Scientist: The target is a gamma-butyrobetaine hydroxylase-like N-terminal domain-containing protein from Planctomycetota, possibly just one domain of it.

Its sequence is: MSLHPVELTKTEDRSIVIVWSDDVRHEIPYSALRKACHCAHCNEERINPKPAPPTNQLTVLSAAEARPLDIEVMHPVGNYAYNIHFSDGHSAGIYTFDLLRQIGDAVPKS

The starting design is a 65-residue minibinder: SWEQYAAMYAAPMRFAVGNGNVRYVREYGREMLRRMRENGAPERAVRRYRRIFRRALREVEAMNQ

Predicted structure:
């Protein structure tokens, strides 16, 4: 019997609650999911990080980046993953159930 | 197993209700039932999940009025 989500619910605190087939409950901030993305684009930024801007230079954000992060879609993929679409336009992230489980286990409980 | 497909599609279907996204509720609900049938779900289970799907559609359609 493989572990898979049985419930996906947003909270008012920009986190997602995942209840698993073994009755484990995780609450994962959207930012933690976004940070953990392993798509090709996110992997490229890890390998070749952009230089830090000068400390006296303001960073300009697009309108989508300035809004609080949200999850727009949880797209089923095969029998093993969700493709998660974020409000910042990022939509290439494939989160296997194993990865989602690991992320949830790593979130500090409070 | 048909139980896994039912759960993994029903969860994002209900998530789409929360976002008011009628198109995804319809898409995932239809895929849920199809995957269940392909994987040997008994008719009682298919009827139960069809009721869940129809309820989700009514809810999300009411949100978009």
């Amino acid at each position: 019997m493989s572990l898979h989500p049985v419930e996906l619910t947003k909270t008012e605190d920009r986190s997602i609650v995942i209840v698993w087939s073994d009755d484990v409950r995780h609450e994962i901030p959207y930012s933690a999911l976004r940070k953990a993305c392993h798509c090709a684009h996110c992997n490229e930024e890890r390998i070749n990080p952009k230089p830090a801007p000068p400390t006296n230079q303001l960073t300009v954000l697009s309108a989508a980046e300035a809004r609080p992060l949200d999850i727009e879609v949880m797209h089923p993929v095969g029998n093993y993953a969700y493709n998660i679409h974020f409000s910042d336009g990022h939509s290439a992230g494939i989160y296997t159930f194993d990865l989602l489980r690991q992320i949830g286990d790593a979130v500090p409980k409070s | 197993s048909w139980e896994q497909y039912a759960a993994m599609y029903a969860a994002p279907m209900r998530f789409a209700v929360g976002n008011g996204n009628v198109r995804y509720v319809r898409e995932y609900g239809r895929e849920m039932l199809r995957r269940m049938r392909e994987n040997g779900a008994p008719e009682r289970a298919v009827r139960r999940y069809r009721r869940i799907f129809r309820r989700a559609l009514r809810e999300v359609e009411a949100m978009n009025q």

Where does it sit?

Colleague: Its first helix lies across the target's strands around L8, K10, M74 and Y82 and the adjoining loops. Its second helix meets target V73, H75 and P76. All the structures and binding effects we discuss are computed, not measured.

Scientist: Binder P12 rests against target L8, M74, P76 and Y82. Give me a call on P12L: keep, cut, or indifferent?

Colleague: Cut; predicted binding worsens. Leucine retains those partners except L8, and binder A7 and Y28 lose some packing. The larger side chain may shift how the helices sit.

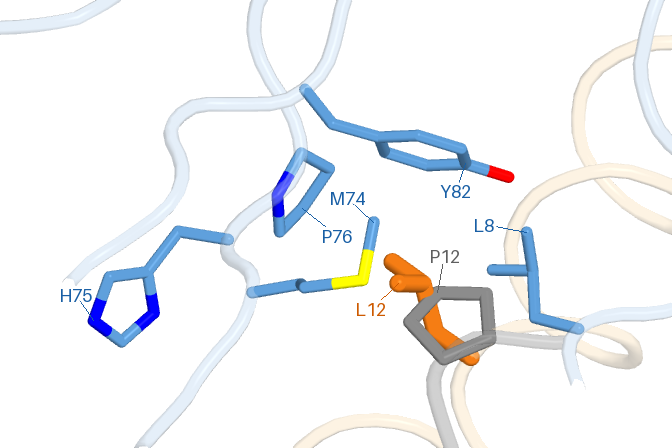
P12L beside target L8, M74, P76 and Y82, with the old side chain gray, the new one orange and target residues blue. Only one of the repeated predictions is pictured each time, with dashes for its possible hydrogen bonds; the text follows the consensus of the predictions, so the two can differ.

Scientist: Binder Y28 hydrogen-bonds to target H75 and lies against H75 and P76. Weaker or stronger: the binder with Y28M?

Colleague: Weaker, by prediction. Methionine holds on to P76 alone, so losing the bond and ring contact with H75 probably explains the decline.

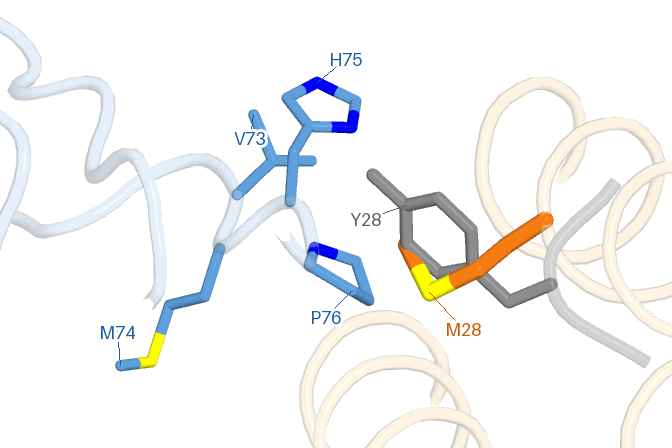
Y28M with target V73, M74, H75 and P76.

Scientist: Binder E27 only grazes target H75. Should I expect E27Q to boost binding?

Colleague: No, expect essentially no change. Glutamine is just as peripheral, suggesting this charge matters little. E27 stays.

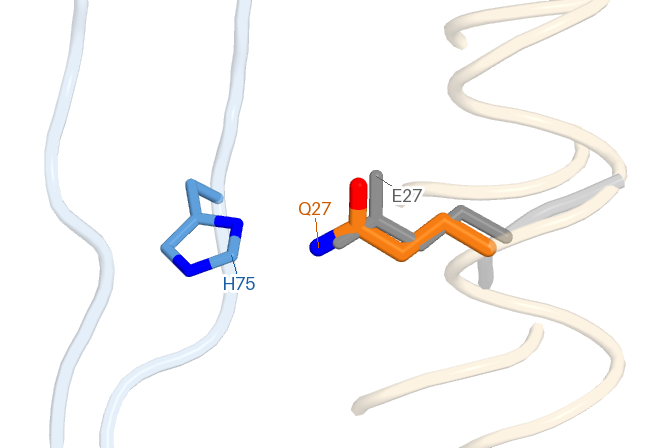
E27Q near target H75.

Scientist: Binder A7 touches target V6, while binder N19 hydrogen-bonds to target K10 and the I71 and E72 backbone. P12 and Y28 sit as before. Are A7S, P12I, N19Y and Y28A together tolerated without loss of affinity?

Colleague: No, much predicted affinity is lost. S7 bonds to target H4 and the P5 backbone, and I12 keeps proline's partners. But Y19 merely leans on K10, and A28 has no lasting contact. The missing hydrogen bonds may matter, though no single change can be blamed.

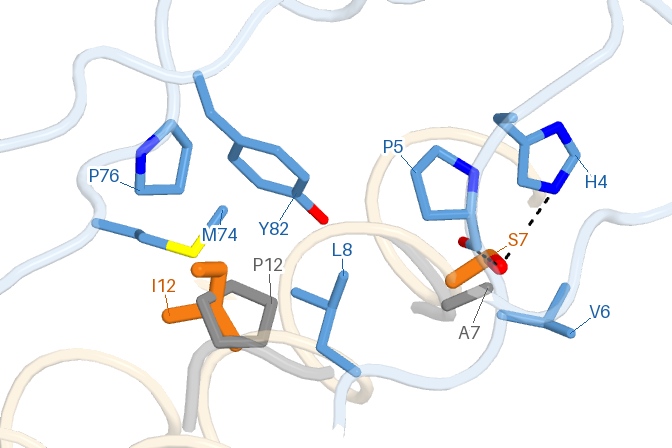
P12I and A7S with target H4, P5, V6, M74 and P76.

Scientist: Back to binder P12, amid target L8, M74, P76 and Y82. Would the P12A variant bind the target less well than the running best?

Colleague: No, it is predicted to bind better, and becomes the running best. Alanine touches only P76, which binder M8 now reaches too. It probably fits a tight space while suiting the helix better than proline, which cannot donate a backbone hydrogen bond.

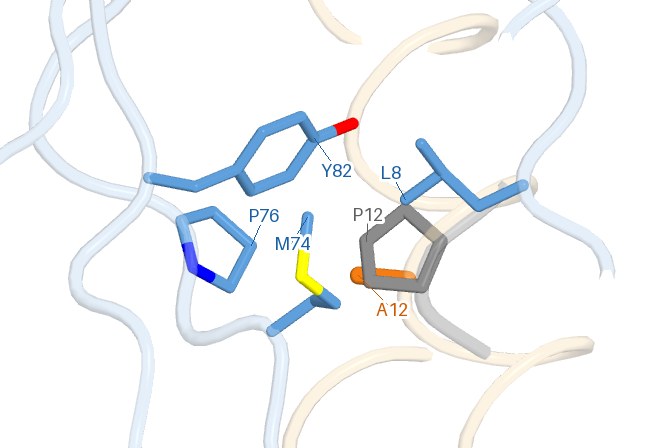
P12A among target L8, M74, P76 and Y82.

Scientist: Binder Y9 leans on target P76. Your call on Y9K: keep, cut, or indifferent?

Colleague: Cut; modelled binding worsens. Lysine still reaches P76, so the contacts offer no clear explanation. An aromatic face may suit proline's ring better than a flexible, charged chain.

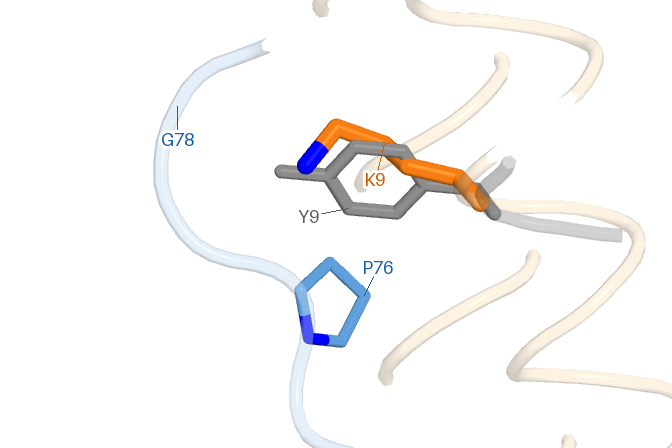
Y9K beside target P76 and G78.

Scientist: Binder F15 nestles among target L8, K10, I16, I71, V73 and M74. Weaker or stronger with F15W?

Colleague: Neither, in the prediction. Tryptophan adds target T9 and Y30 and a hydrogen bond to the I71 backbone. It is unclear why these bring no gain, and the running best keeps F15.

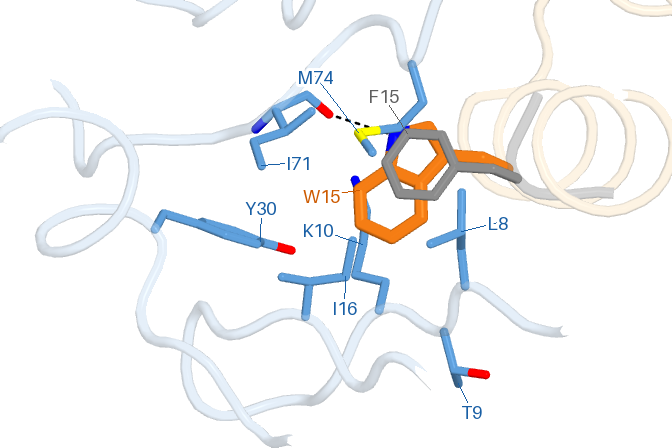
F15W with target L8, T9, K10, Y30 and I71.

Scientist: Binder A12 touches target P76. Should I expect A12Y to boost binding?

Colleague: No, expect a steep decline. Tyrosine contacts target M74 and P76 and bonds to the M74 backbone, but binder Q4, A11 and F15 each lose packing. The bulky ring plausibly displaces the helix.

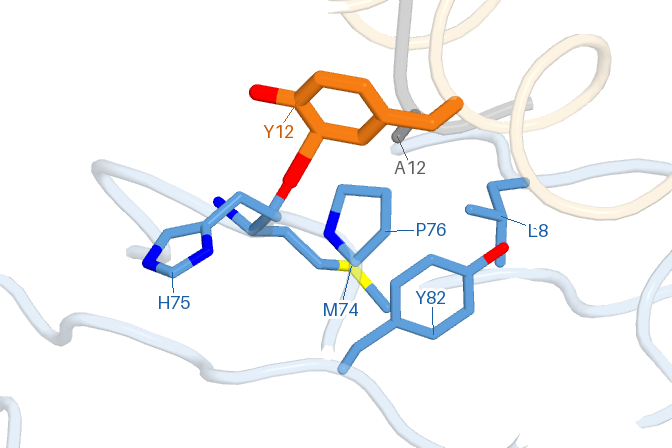
A12Y amid target L8, M74, P76 and Y82.

Scientist: Binder Y24 lies against target V73. Is Y24R tolerated without loss of affinity?

Colleague: Yes, and predicted affinity even improves, so R24 joins A12 in the running best. Arginine also lies against V73, leaving the gain unexplained by contacts.

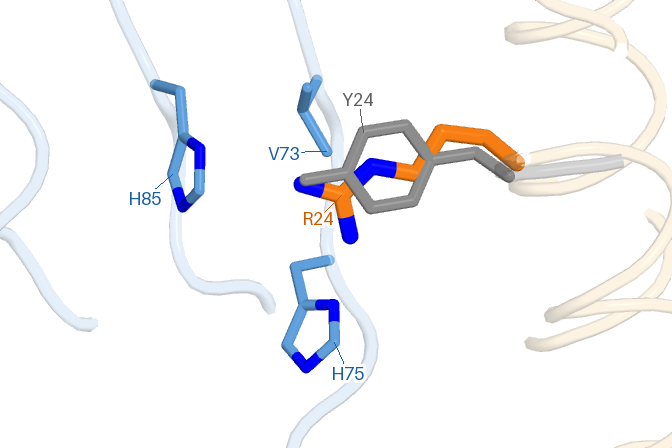
Y24R near target V73, H75 and H85.

Scientist: Binder F15 still fills the patch around target L8, I71 and V73. Would the F15M variant bind less well than the running best?

Colleague: Yes, less well in the model. Methionine keeps target L8, K10, I16 and M74 but misses I71 and V73, and binder N19 loses its bond to the I71 backbone. A slender chain probably covers this patch less well than a ring.

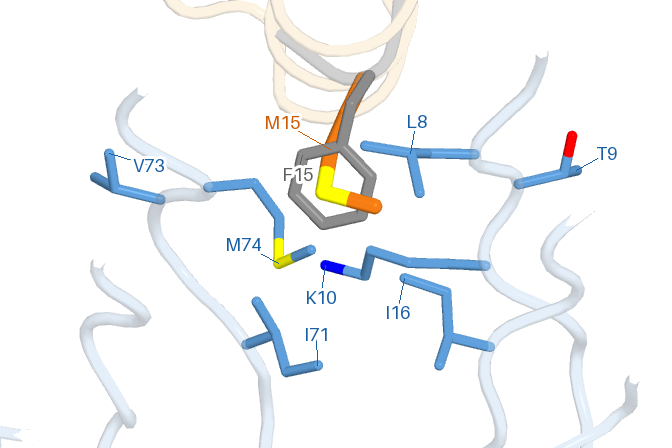
F15M with target L8, K10, I16, I71, V73 and M74.

Scientist: Binder A7 now only brushes target H4, P5 and V6, and binder E27 grazes H75. A12 meets target P76, while Y28 touches V73, H75 and P76 and bonds to H75. Keep, cut, or indifferent for A7K, A12L, E27L and Y28L together?

Colleague: Cut; computed binding worsens greatly. K7 reaches target H4 and L12 adds M74 and Y82, but L27 has no stable contact and L28 scarcely reaches P76. Binder N19 also loses its bond to K10. Crowding at 12 and losing tyrosine at 28 are plausible causes, though neither is isolated here.

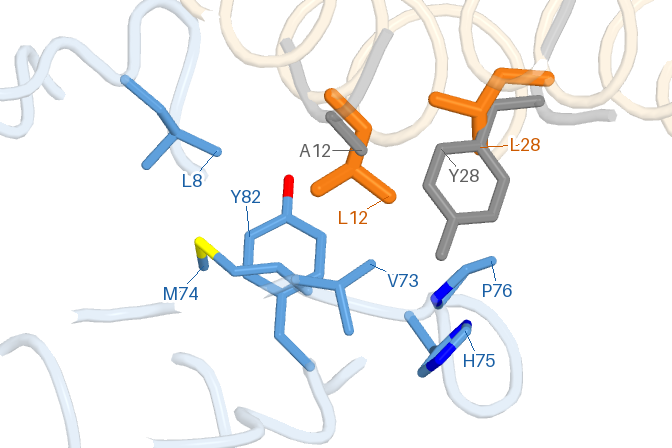
A12L and Y28L with target M74, H75, P76 and Y82.

Scientist: Binder M8 contacts target P76, G78, N79 and F97, and its backbone bonds to Y82. Binder A11 meets target E7 and L8, F15 occupies its usual patch, and E59 has no steady partner. Weaker or stronger with M8S, A11F, F15W and E59S?

Colleague: Far weaker, by prediction. S8 keeps the backbone bond but loses the packing, and F11 spreads onto target P5 and V6. W15 bonds to the I71 backbone but misses I16 and V73, while S59 stays unengaged. Since F15W alone is neutral earlier, I suspect the shrinkage at 8 or the bulk at 11.

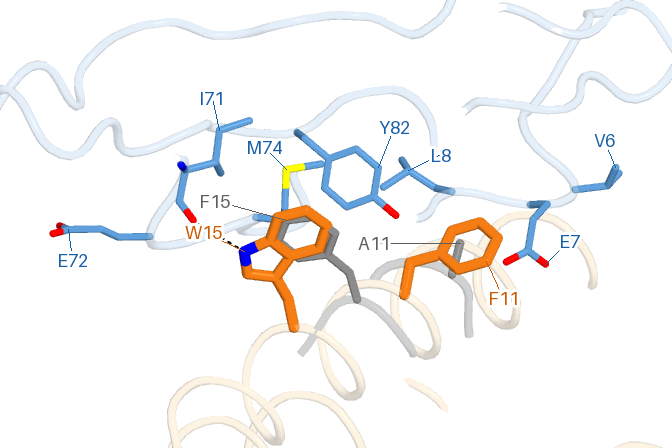
F15W and A11F with target V6, E7, L8, I71 and M74.

Scientist: Binder F15 spans target L8, K10, I16, I71, V73 and M74. Should I expect F15I to boost binding?

Colleague: No, expect a large drop. Only K10 and M74 remain in contact. Isoleucine is hydrophobic, but seems too short to span the patch.

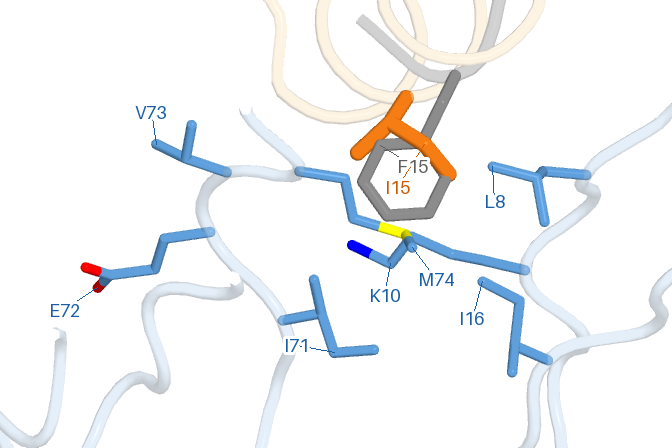
F15I among target L8, K10, I16, I71, V73 and M74.

Scientist: With R24 now present and binder F15 on that same patch, is F15W tolerated without loss of affinity?

Colleague: Yes, with predicted affinity about unchanged. Tryptophan again adds target T9, Y30 and the I71 backbone bond. The patch apparently accepts either ring, and F15 stays.

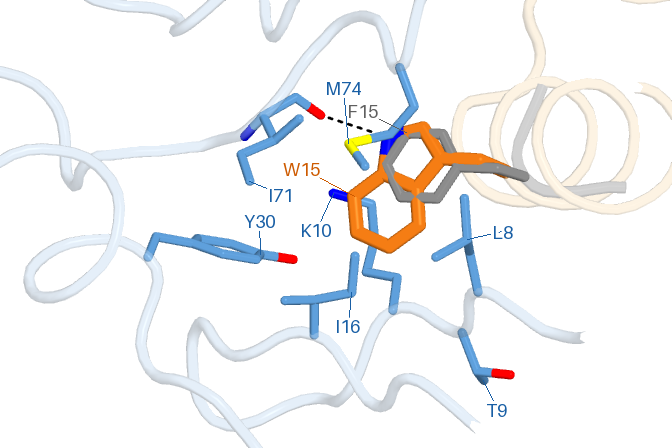
F15W beside target T9, I16, Y30, I71 and M74.

Scientist: Binder M8 lies by target P76 and F97, F15 is in its patch, and G18 has no lasting contact. Binder N19 bonds to target K10 and the I71 and E72 backbone. Would a variant with M8I, F15W, G18S and N19K bind less well than the running best?

Colleague: No, it is predicted to bind better, and all four changes carry forward. I8 gives up target G78 but adds packing against H4 and Y82. W15 makes its extra contacts, and S18 rests on target K10 with a backbone hydrogen bond. K19 forms a salt bridge with target D70, bonds to the I71 backbone and touches E72. That bridge may outweigh the nearby positive charge of K10, but credit belongs to the combination.

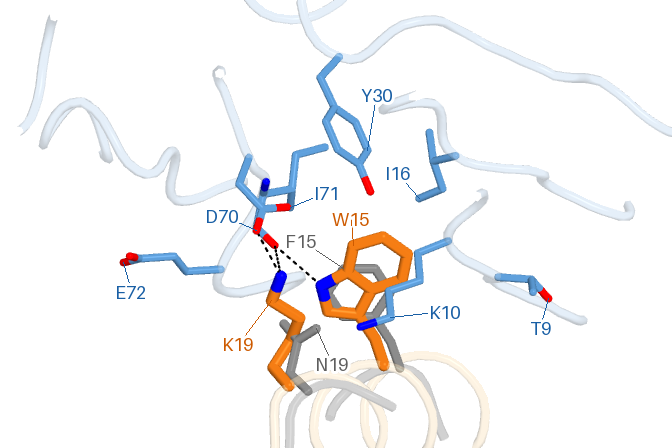
F15W and N19K with target K10, Y30, D70, I71 and E72.

Scientist: Binder W15 now covers the patch out to target T9 and Y30 and bonds to the I71 backbone. Give me a call on W15I: keep, cut, or indifferent?

Colleague: Cut; predicted binding falls sharply. Isoleucine retains only target K10, V73 and M74, and binder I8, A11 and S18 lose interactions, although K19 gains a salt bridge to target E72. Again, the patch looks underfilled.

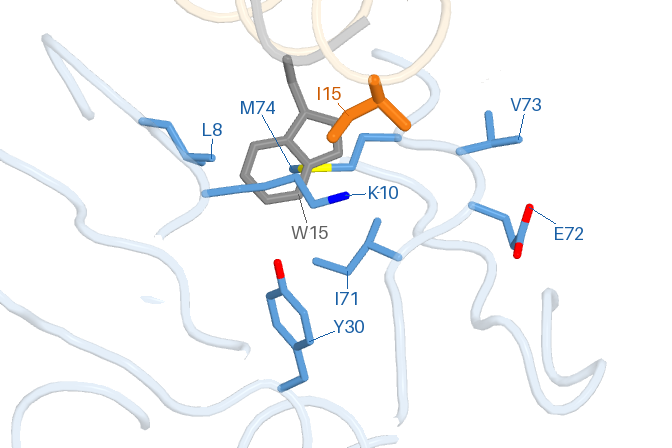
W15I with target L8, K10, Y30, I71, V73 and M74.

Scientist: Binder A11 meets target E7 and L8, and binder K19 pairs with target D70. R44 and E59, in the binder's third helix, make no steady contact. Weaker or stronger with A11F, K19N, R44E and E59S?

Colleague: Much weaker in the model. F11 adds target P5 and V6, while binder A7, I8 and W15 lose some packing. N19 touches E72 and bonds to its backbone, but the D70 bridge and I71 bond disappear. E44 and S59 remain unengaged. Positions 11 and 19 are the likeliest causes, though their effects cannot be separated.

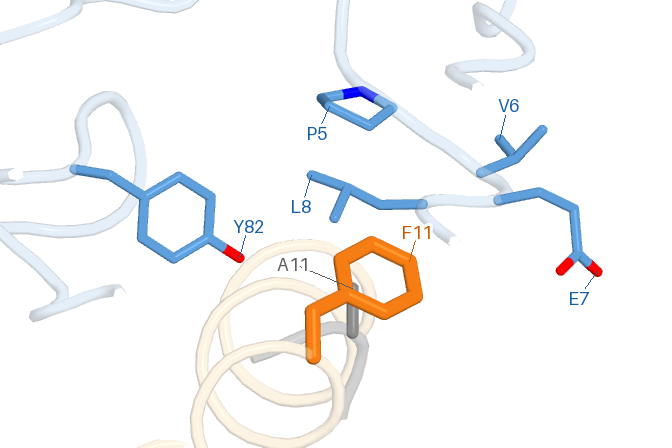
A11F beside target P5, V6, E7, L8 and Y82.

Scientist: Binder K19 bridges to target D70 while sitting close to target K10. Should I expect K19D to boost binding?

Colleague: No, expect a major decline. Aspartate pairs with K10 but puts a negative charge beside D70, and binder S18 loses its backbone bond to K10. Complementing D70 appears more useful here than complementing K10.

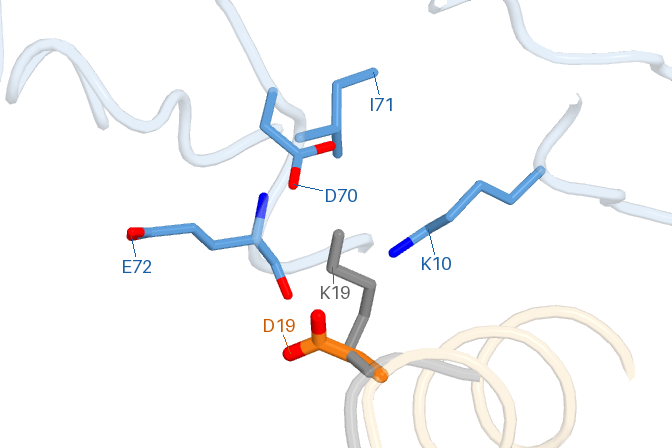
K19D with target K10, D70, I71 and E72.

Scientist: Which design is best overall?

Colleague: The one carrying M8I, P12A, F15W, G18S, N19K and Y24R. It is predicted to bind far better than the start, with a confidently modelled interface.

Its sequence is: SWEQYAAIYAAAMRWAVSKGNVRRVREYGREMLRRMRENGAPERAVRRYRRIFRRALREVEAMNQ

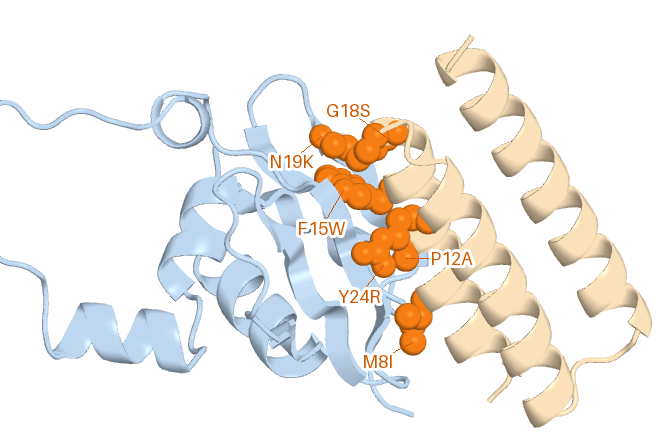
The whole final complex, with the target pale blue, the binder pale orange and side chains that differ from the start as orange spheres.

Scientist: So what does this target want from a binder?

Colleague: The predictions favor a closely seated first helix, with small alanines at binder positions 11 and 12 and a broad aromatic at 15. Phenylalanine and tryptophan do about equally well there when compared alone. They also favor, as a set with W15, hydrophobic isoleucine at 8, serine at 18 against target K10, and lysine at 19 facing target D70. Binder tyrosines at 9 and 28 suit target P76, with Y28 also bonding to H75, and arginine is preferred to tyrosine at 24.

They argue against bulk at 12, methionine or isoleucine at 15, aspartate at 19, lysine at 9 and removing the tyrosine at 28. Serine at 8 and phenylalanine at 11 also look risky, though that evidence comes only from combined changes.